The target is an Acinetobacter protein containing a pyrroline-5-carboxylate reductase dimerisation domain, and the sequence used is: MLIGSDYLEPLDKEVIETIYSATGRTYWANSESQSDAIIALSGSGPAYFFYILDSMVKTGVSMGLDKQFALDLILQAASGAVEMVRKSNVQPSELCGKVTLANGITESALRMFELGNLSDDIRLALKAAYHRSKEISLEINAEITRH

The starting design is a minibinder of 94 residues: SSRAEFVQRLKIEFLRGYFKIWREFIKKMRKVSNEFNRKVNEFLAKAGGLSAGEIWKEIEKLAKENNKKRAAVYKDYREKIAKLKKEFREKLKQ

This is the structural model for those sequences.
């Protein structure tokens, strides 16, 4: 879970600390930041997976597969990956390594993910959801304060 | 109190500035990522006849160039945030 006390992103945490260090208070930011992070991670999470699955299906179709067949293949792969993580005592990155042969097909795809900074893009996308949730909360508070 | 209202107004102003800088940063990062993807796609469309090693070498070159652009966008963001924090702290002393 990204919202553990040790896993707040340095930029977000530094901004929060700047606001509350100036006043000697950190309570409000911590409780609201955890809620915003949970929303970004799991509350919007299904949409992220729908987006990814759709992209993979479209790619399979462009490679000549029937659309329903491509969907069935990707759903089966996604379901299997989730079950492997749930049943394993190891991290997803370790499972990823175990199924990746050097100079193999899987490695080629993962190398492209790394070279294209997919991990950073995922981080920024989830941070965007987090920041939007926080911005909405602050806009509501500012509107109430004006009255 | 008047002091508490002043501090609250400053906090709101700081957060508005922060989110404006963040939105600008995200827009620039999206542009950089789109540029990389476009260049890779254009290269692959013309890469017929190249070896796998030649293809990977060119993609790695494009990634390295793109990472320089990403780093520059991150640096600009950090500098703008640092300036905003300095201004906020100075205003709190008033």
């Amino acid at each position: 879970m990204l919202i553990g006390s040790d896993y707040l992103e340095p930029l977000d945490k530094e901004v929060i600390e700047t606001i509350y260090s100036a006043t000697g208070r950190t309570y409000w930011a911590n409780s609201e930041s955890q809620s915003d992070a949970i929303i970004a991670l799991s509350g919007s999470g299904p949409a992220y997976f729908f987006y990814i699955l759709d992209s993979m299906v479209k790619t399979g179709v462009s490679m000549g597969l029937d659309k329903q067949f491509a969907l069935d293949l990707i759903l089966q792969a996604a379901s299997g990956a989730v079950e492997m993580v749930r049943k394993s005592n190891v991290q997803p990155s370790e499972l990823c390594g175990k199924v990746t042969l050097a100079n193999g097909i899987t490695e080629s795809a993962l190398r492209m993910f790394e070279l294209g900074n997919l991990s950073d893009d995922i981080r920024l996308a989830l941070k965007a959801a987090y920041h939007r949730s926080k911005e909405i909360s602050l806009e509501i508070n500012a509107e109430i304060t004006r009255h | 109190s008047s002091r508490a209202e002043f501090v609250q107004r400053l906090k709101i102003e700081f957060l508005r500035g922060y989110f404006k800088i963040w939105r600008e940063f995200i827009k620039k990062m999206r542009k950089v990522s789109n540029e990389f993807n476009r260049k890779v796609n254009e290269f692959l469309a013309k890469a017929g006849g190249l070896s796998a090693g030649e293809i990977w070498k060119e993609i790695e070159k494009l990634a390295k160039e793109n990472n320089k652009k990403r780093a520059a966008v991150y640096k600009d963001y950090r500098e703008k945030i640092a300036k905003l924090k300095k201004e906020f702290r100075e205003k709190l002393k008033q």

Two binder helices lie across a largely helical site. The first runs from the target's Val15, Ile19 and Leu138 past its His131 to its Leu124. The second covers the target's Met112 and Leu115, passes its acidic pair Asp120 and Asp121, and ends near its Thr18. All structures and outcomes described here are model predictions, and none comes from an experiment.

The first step gives the binder glutamine in place of Lys11 and phenylalanine in place of Arg16. Predicted binding is essentially unchanged, so the starting design remains the best design so far. Position 11 trades the target's Ile19 and Thr23 for Thr18, Ala22 and a hydrogen bond to Ser21, while the new phenylalanine reaches target Leu138. Together these contacts bring no net advantage.

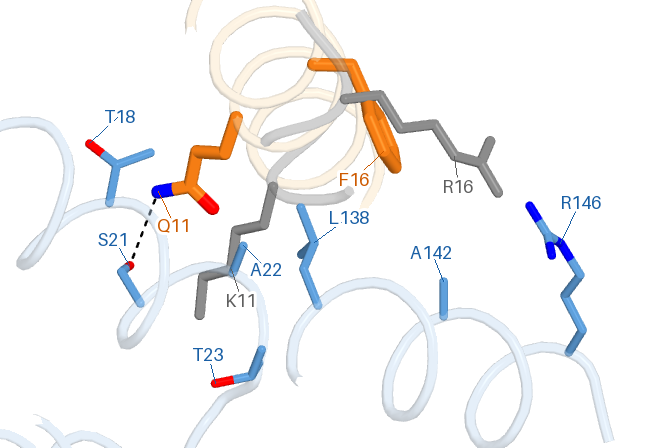
Glutamine in place of Lys11 and phenylalanine in place of Arg16 near target Ser21 and Leu138, with old side chains gray, new ones orange and target residues blue. The close-ups each come from a single predicted structure, whose polar contacts are dashed; some don't hold up in repeat predictions, and the text doesn't count them.

With glutamine in place of Arg70 and lysine in place of Phe88, the binder is predicted to bind more weakly. The arginine forms salt bridges with target Asp120 and Asp121, and the phenylalanine rests against target Thr18 and Ala22. The variant cannot be placed reliably, but losing either the charge pairing or the nonpolar cover could explain the decline.

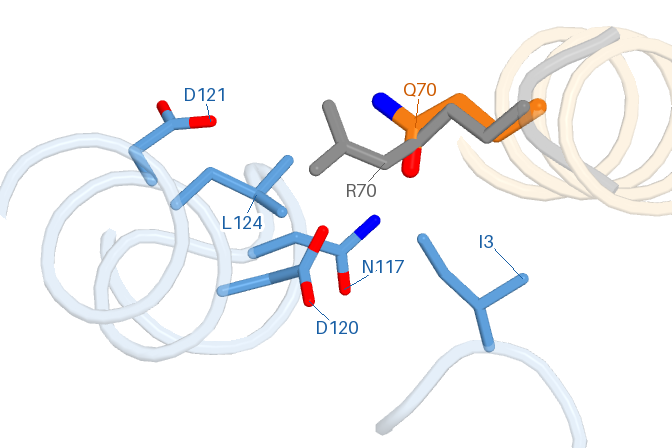
Glutamine in place of Arg70, beside target Asn117, Asp120 and Asp121.

Leucine in place of Ala63 and aspartate in place of Asn66 give a design predicted to bind far more weakly. The alanine sits against target Leu115, and the asparagine grazes target Asn117. Added bulk, or a negative charge near the target's acidic pair, might be responsible, but there is no dependable structure to decide between them.

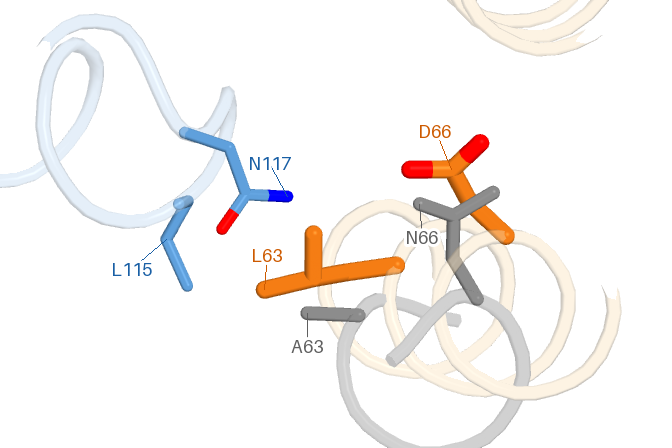
Leucine in place of Ala63 and aspartate in place of Asn66, with target Leu115 and Asn117.

The next step puts serine in place of Phe19 and tyrosine in place of Trp56, and predicted binding weakens. The phenylalanine lies on target His131 and Glu135, while the tryptophan spans target Ser108, Arg111, Met112 and Leu115. Both replacements are smaller and probably cover less surface, although the variant's position is uncertain.

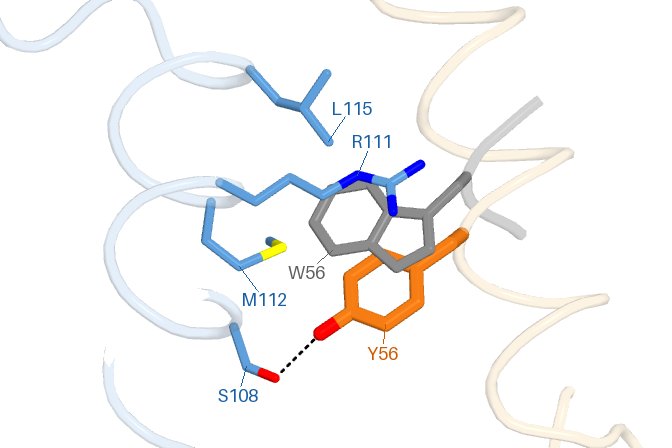
Tyrosine in place of Trp56, among target Ser108, Arg111, Met112 and Leu115.

Methionine in place of Phe14, together with phenylalanine in place of Leu15, leaves predicted binding about level and is not adopted. Position 14 lets go of target Val15, Thr18 and Ile19, position 15 keeps only target Leu138, and binder Lys85 loses its salt bridge to target Glu14. The contacts do not explain why these losses cost so little.

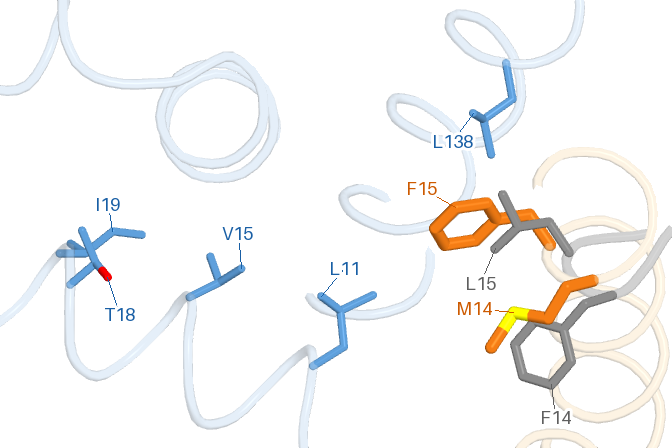
Methionine in place of Phe14 and phenylalanine in place of Leu15, near target Val15, Ile19 and Leu138.

A variant with glycine in place of Ala63 and phenylalanine in place of Arg70 is predicted to bind much more weakly. No trustworthy complex emerges, so the cause must be inferred. Glycine removes the methyl group facing target Leu115 and tends to destabilize helices, and an uncharged ring cannot form salt bridges with the target's aspartates.

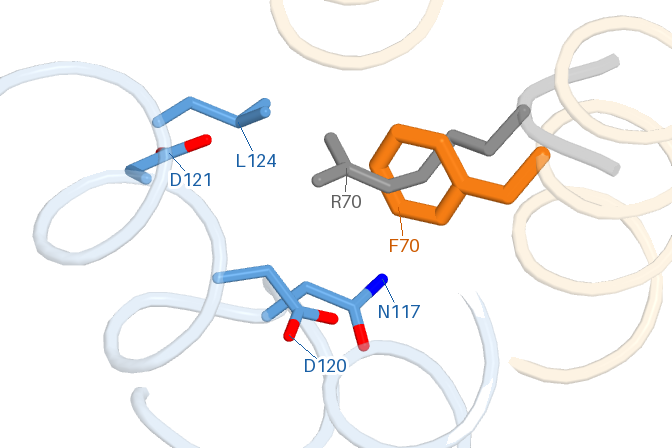
Phenylalanine in place of Arg70, with target Asp120, Asp121 and Leu124.

Valine in place of Ile12 and methionine in place of Arg70 bring a large fall in predicted affinity. The isoleucine only brushes target Ala142, so suspicion falls on position 70, where methionine offers a long, flexible chain but no charge. The mutations are not tested apart, and the variant has no well-defined placement.

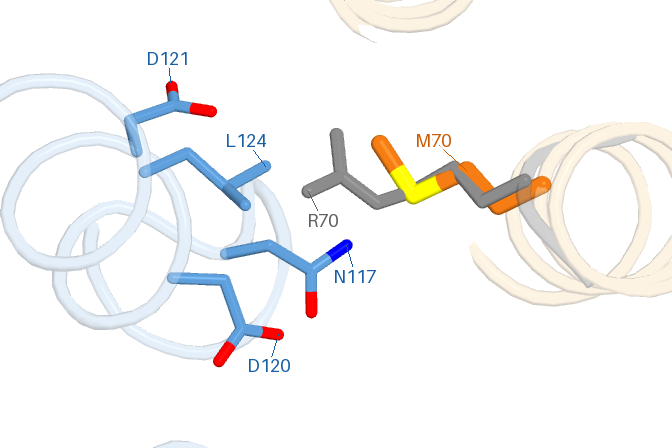
Methionine in place of Arg70, near target Asn117, Asp120 and Asp121.

When the binder carries lysine in place of Glu60 and tyrosine in place of Phe88, it is predicted to bind more weakly. The glutamate pairs with target Arg111, which lysine would be expected to repel. Tyrosine adds a hydroxyl to a ring lying on target Thr18 and Ala22. Either could matter, as the new arrangement is unresolved.

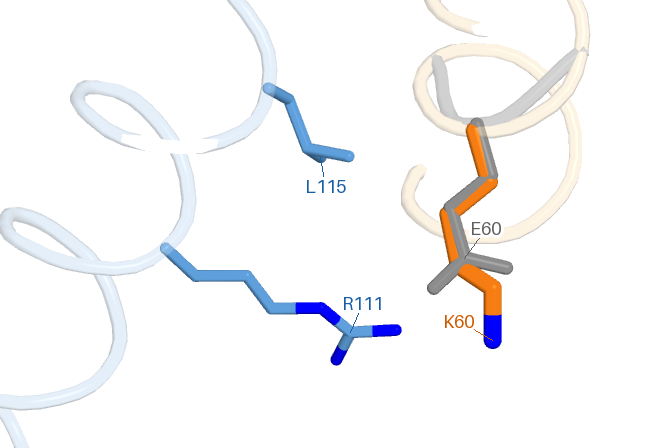
Lysine in place of Glu60, overlaid on the earlier design's pose beside target Arg111 and Leu115.

With tyrosine in place of Lys11 and phenylalanine in place of Tyr18, the binder is predicted to bind more tightly and becomes the best design so far. Position 11 keeps target Ile19 and exchanges Thr23 for Leu11 and Trp28, nonpolar neighbors that suit a ring. Position 18 gives up hydrogen bonds to target Asp12 and His131, and now packs against target Leu8, Glu9, Pro10 and His131.

The whole binder shifts, bringing its Trp22 onto target Leu8 and its Tyr77 into a hydrogen bond with the backbone of target Tyr7. Wider contact with the target's N-terminal stretch plausibly underlies the gain, though neither mutation can claim it alone.

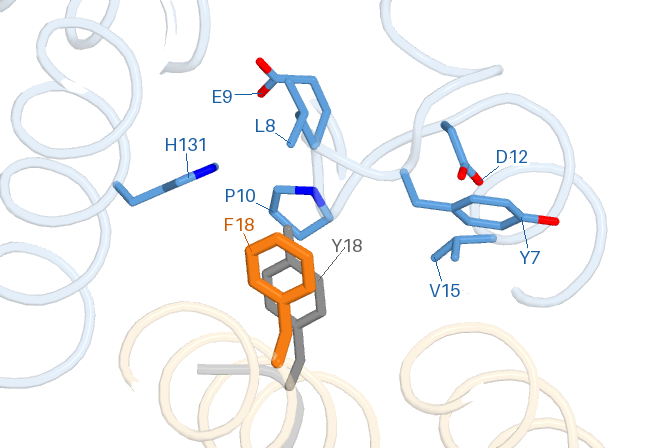
Phenylalanine in place of Tyr18, among target Leu8, Pro10, Asp12 and His131.

On this new background, tryptophan in place of Ile81 and methionine in place of Phe88 lower the predicted affinity. Position 81 moves from target Tyr7 to Leu11, and position 88 loses its hold on target Thr18 and Ile19. Recently gained contacts with target Leu8, Glu9 and Pro10 also disappear, suggesting a disturbed fit along that stretch.

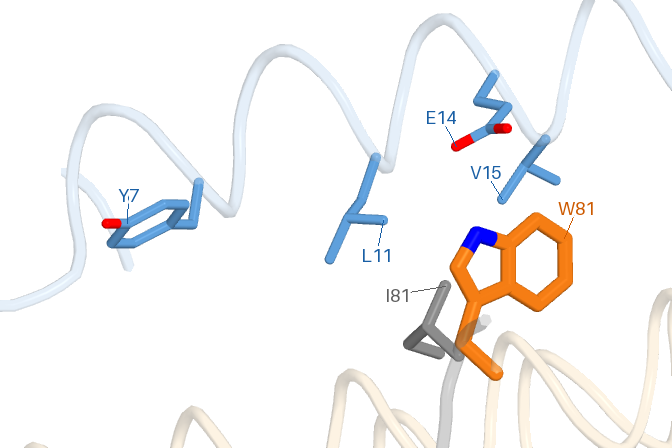
Tryptophan in place of Ile81, near target Tyr7 and Leu11.

Threonine in place of Ala63 is then paired with phenylalanine in place of Arg70, and the result is predicted to bind far more weakly. Its position on the target is unclear. The salt bridges are again impossible, and threonine, which is branched and less suited to helices than alanine, may add a penalty beside target Leu115.

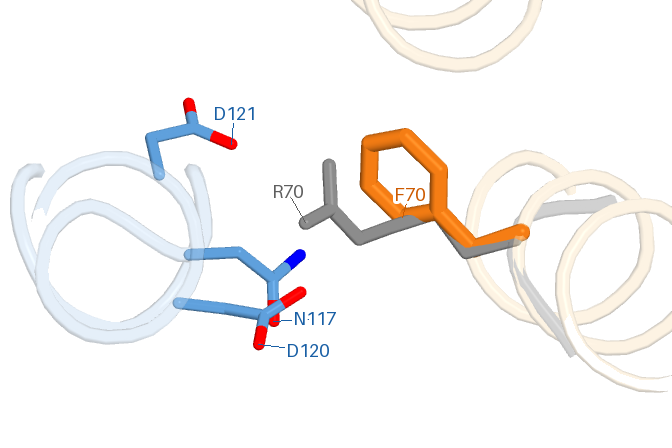
Phenylalanine in place of Arg70, overlaid on the earlier design's pose with target Asn117, Asp120 and Asp121.

Phenylalanine in place of Arg16 and isoleucine in place of Phe19 yield a binder predicted to bind more weakly. Position 16 makes only glancing contact before and after. The ring at position 19 covers target His131, Lys134 and Glu135, whereas isoleucine reaches only Glu135, and binder Arg23 ends up near the like charge of target Arg132. Reduced coverage and repulsion may both contribute.

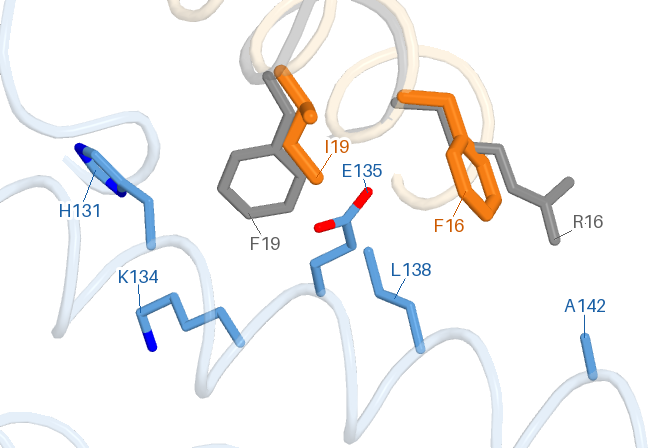
Isoleucine in place of Phe19 and phenylalanine in place of Arg16, with target His131, Glu135 and Leu138.

With isoleucine in place of Arg23 and tyrosine in place of Arg70, predicted binding drops sharply. Position 23 loses its salt bridge to target Glu135, and position 70 loses those to target Asp120 and Asp121. Binder Tyr74 also stops hydrogen bonding to target Asp120. New contacts form with target Leu2, Ile3 and Gly4, but apparently cannot make up for the lost charge pairs.

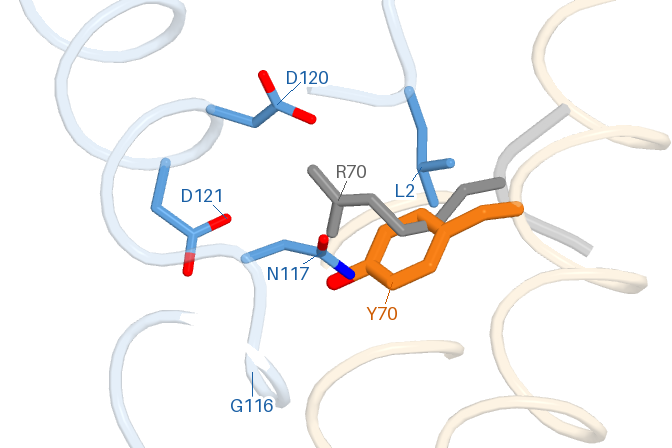
Tyrosine in place of Arg70, beside target Leu2, Asn117, Asp120 and Asp121.

A design with aspartate in place of Trp56 and leucine in place of Ala63 is predicted to bind more weakly. The short, charged aspartate makes no lasting contact with the patch around target Met112, and binder Ile26 and Met29 come away from target Leu124. The leucine still meets target Leu115, so a larger residue can fit here, and the missing tryptophan is the likelier cause.

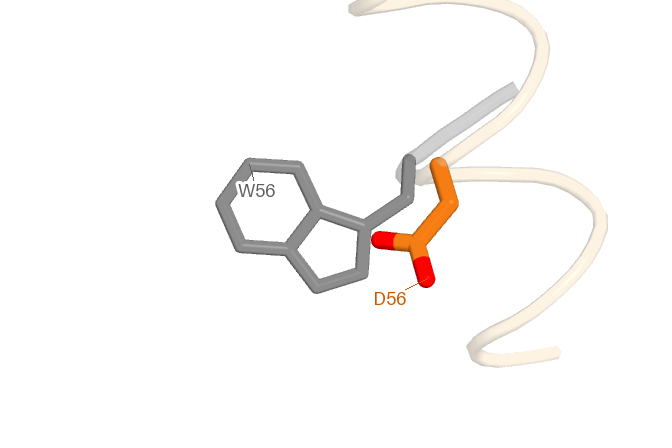
Aspartate in place of Trp56, with the old binder overlaid on the new pose and no target residue near enough to draw.

Putting methionine in place of Gln8 and leucine in place of Phe18 weakens predicted binding. Position 8 leaves target Trp28, and the leucine retains target Leu8 but not Glu9, Pro10 or His131. A ring at position 18 may be needed to span these separate parts of the target, although the paired mutation leaves this unproven.

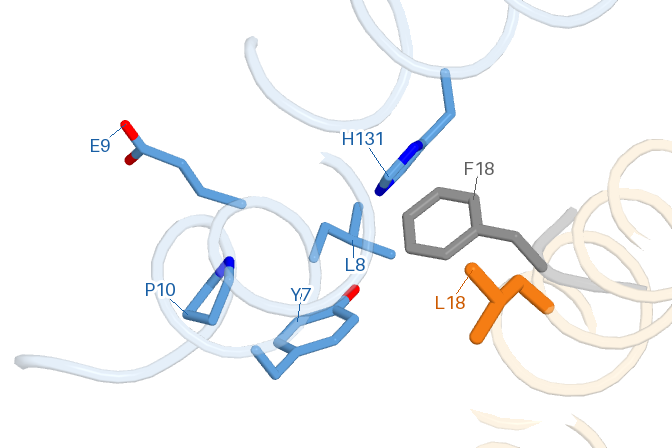
Leucine in place of Phe18, among target Leu8, Glu9, Pro10 and His131.

Lysine in place of Gln8 and leucine in place of Ile26 give a design predicted to bind more tightly, and both are carried forward. Position 8 switches from target Trp28 to Thr23, binder Val7 settles onto target Ile19 and Ala22, and binder Phe14 moves from target Val15 to Leu11. The new leucine only skims target Leu124 and Ala128, and some contact with target Glu9 and Pro10 is lost. The gain may reflect repacking at the start of the first helix, or leucine's stronger preference for helices.

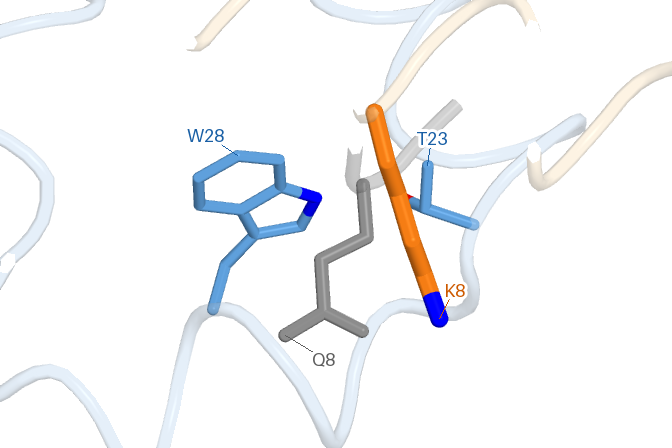
Lysine in place of Gln8, with target Thr23 and Trp28.

With methionine in place of Leu15 and glutamate in place of Lys27, the binder is predicted to bind more tightly still, and the pair is kept. The flexible methionine holds target Leu138 and trades Tyr7 for Pro10. Nearby, binder Tyr11 reaches target Leu138, and binder Arg16 forms a salt bridge with target Glu139. Position 27 has no persistent contact in either form, so any contribution from it is presumably indirect.

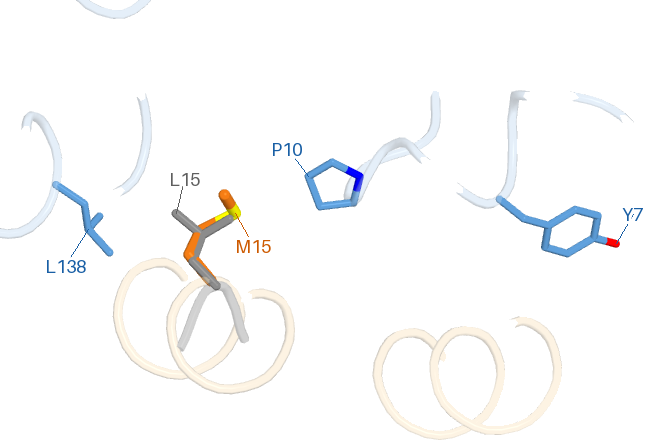
Methionine in place of Leu15, near target Tyr7, Pro10 and Leu138.

The best design overall carries Lys8, Tyr11, Met15, Phe18, Leu26 and Glu27. Its interface is modelled with confidence, and it is predicted to bind far more tightly than the starting design. Its sequence is: SSRAEFVKRLYIEFMRGFFKIWREFLEKMRKVSNEFNRKVNEFLAKAGGLSAGEIWKEIEKLAKENNKKRAAVYKDYREKIAKLKKEFREKLKQ

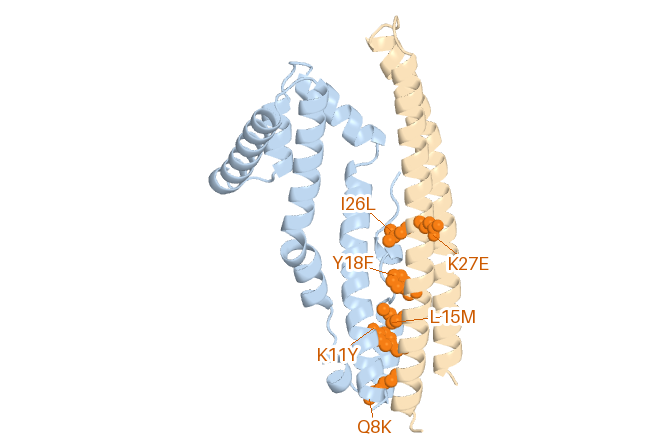
The final complex, with the target pale blue, the binder pale orange and side chains that differ from the start as orange spheres.

The predictions favor a binder that combines charge pairing with broad nonpolar packing. The most consistent preference is for arginine at position 70, facing target Asp120 and Asp121. Every variant with glutamine, methionine, phenylalanine or tyrosine there is predicted to bind more weakly, usually by a wide margin, though each also carries a second mutation. With less evidence, the predictions favor binder Arg23 opposite target Glu135 and binder Glu60 opposite target Arg111.

Large rings appear to carry much of the packing: binder Trp56 over target Met112 and Leu115, binder Phe19 along target His131, and binder Phe88 against target Val15 and Ile19. Improvements accompany tyrosine at position 11, phenylalanine at 18 and methionine at 15, all engaging the target's loop at Pro10 and Leu11, as well as the pairing of lysine at 8 with leucine at 26. Alanine remains the safest choice at 63. The changes to avoid, according to the predictions, are neutralizing or reversing the paired charges and shrinking the rings at positions 18, 19, 56 and 88.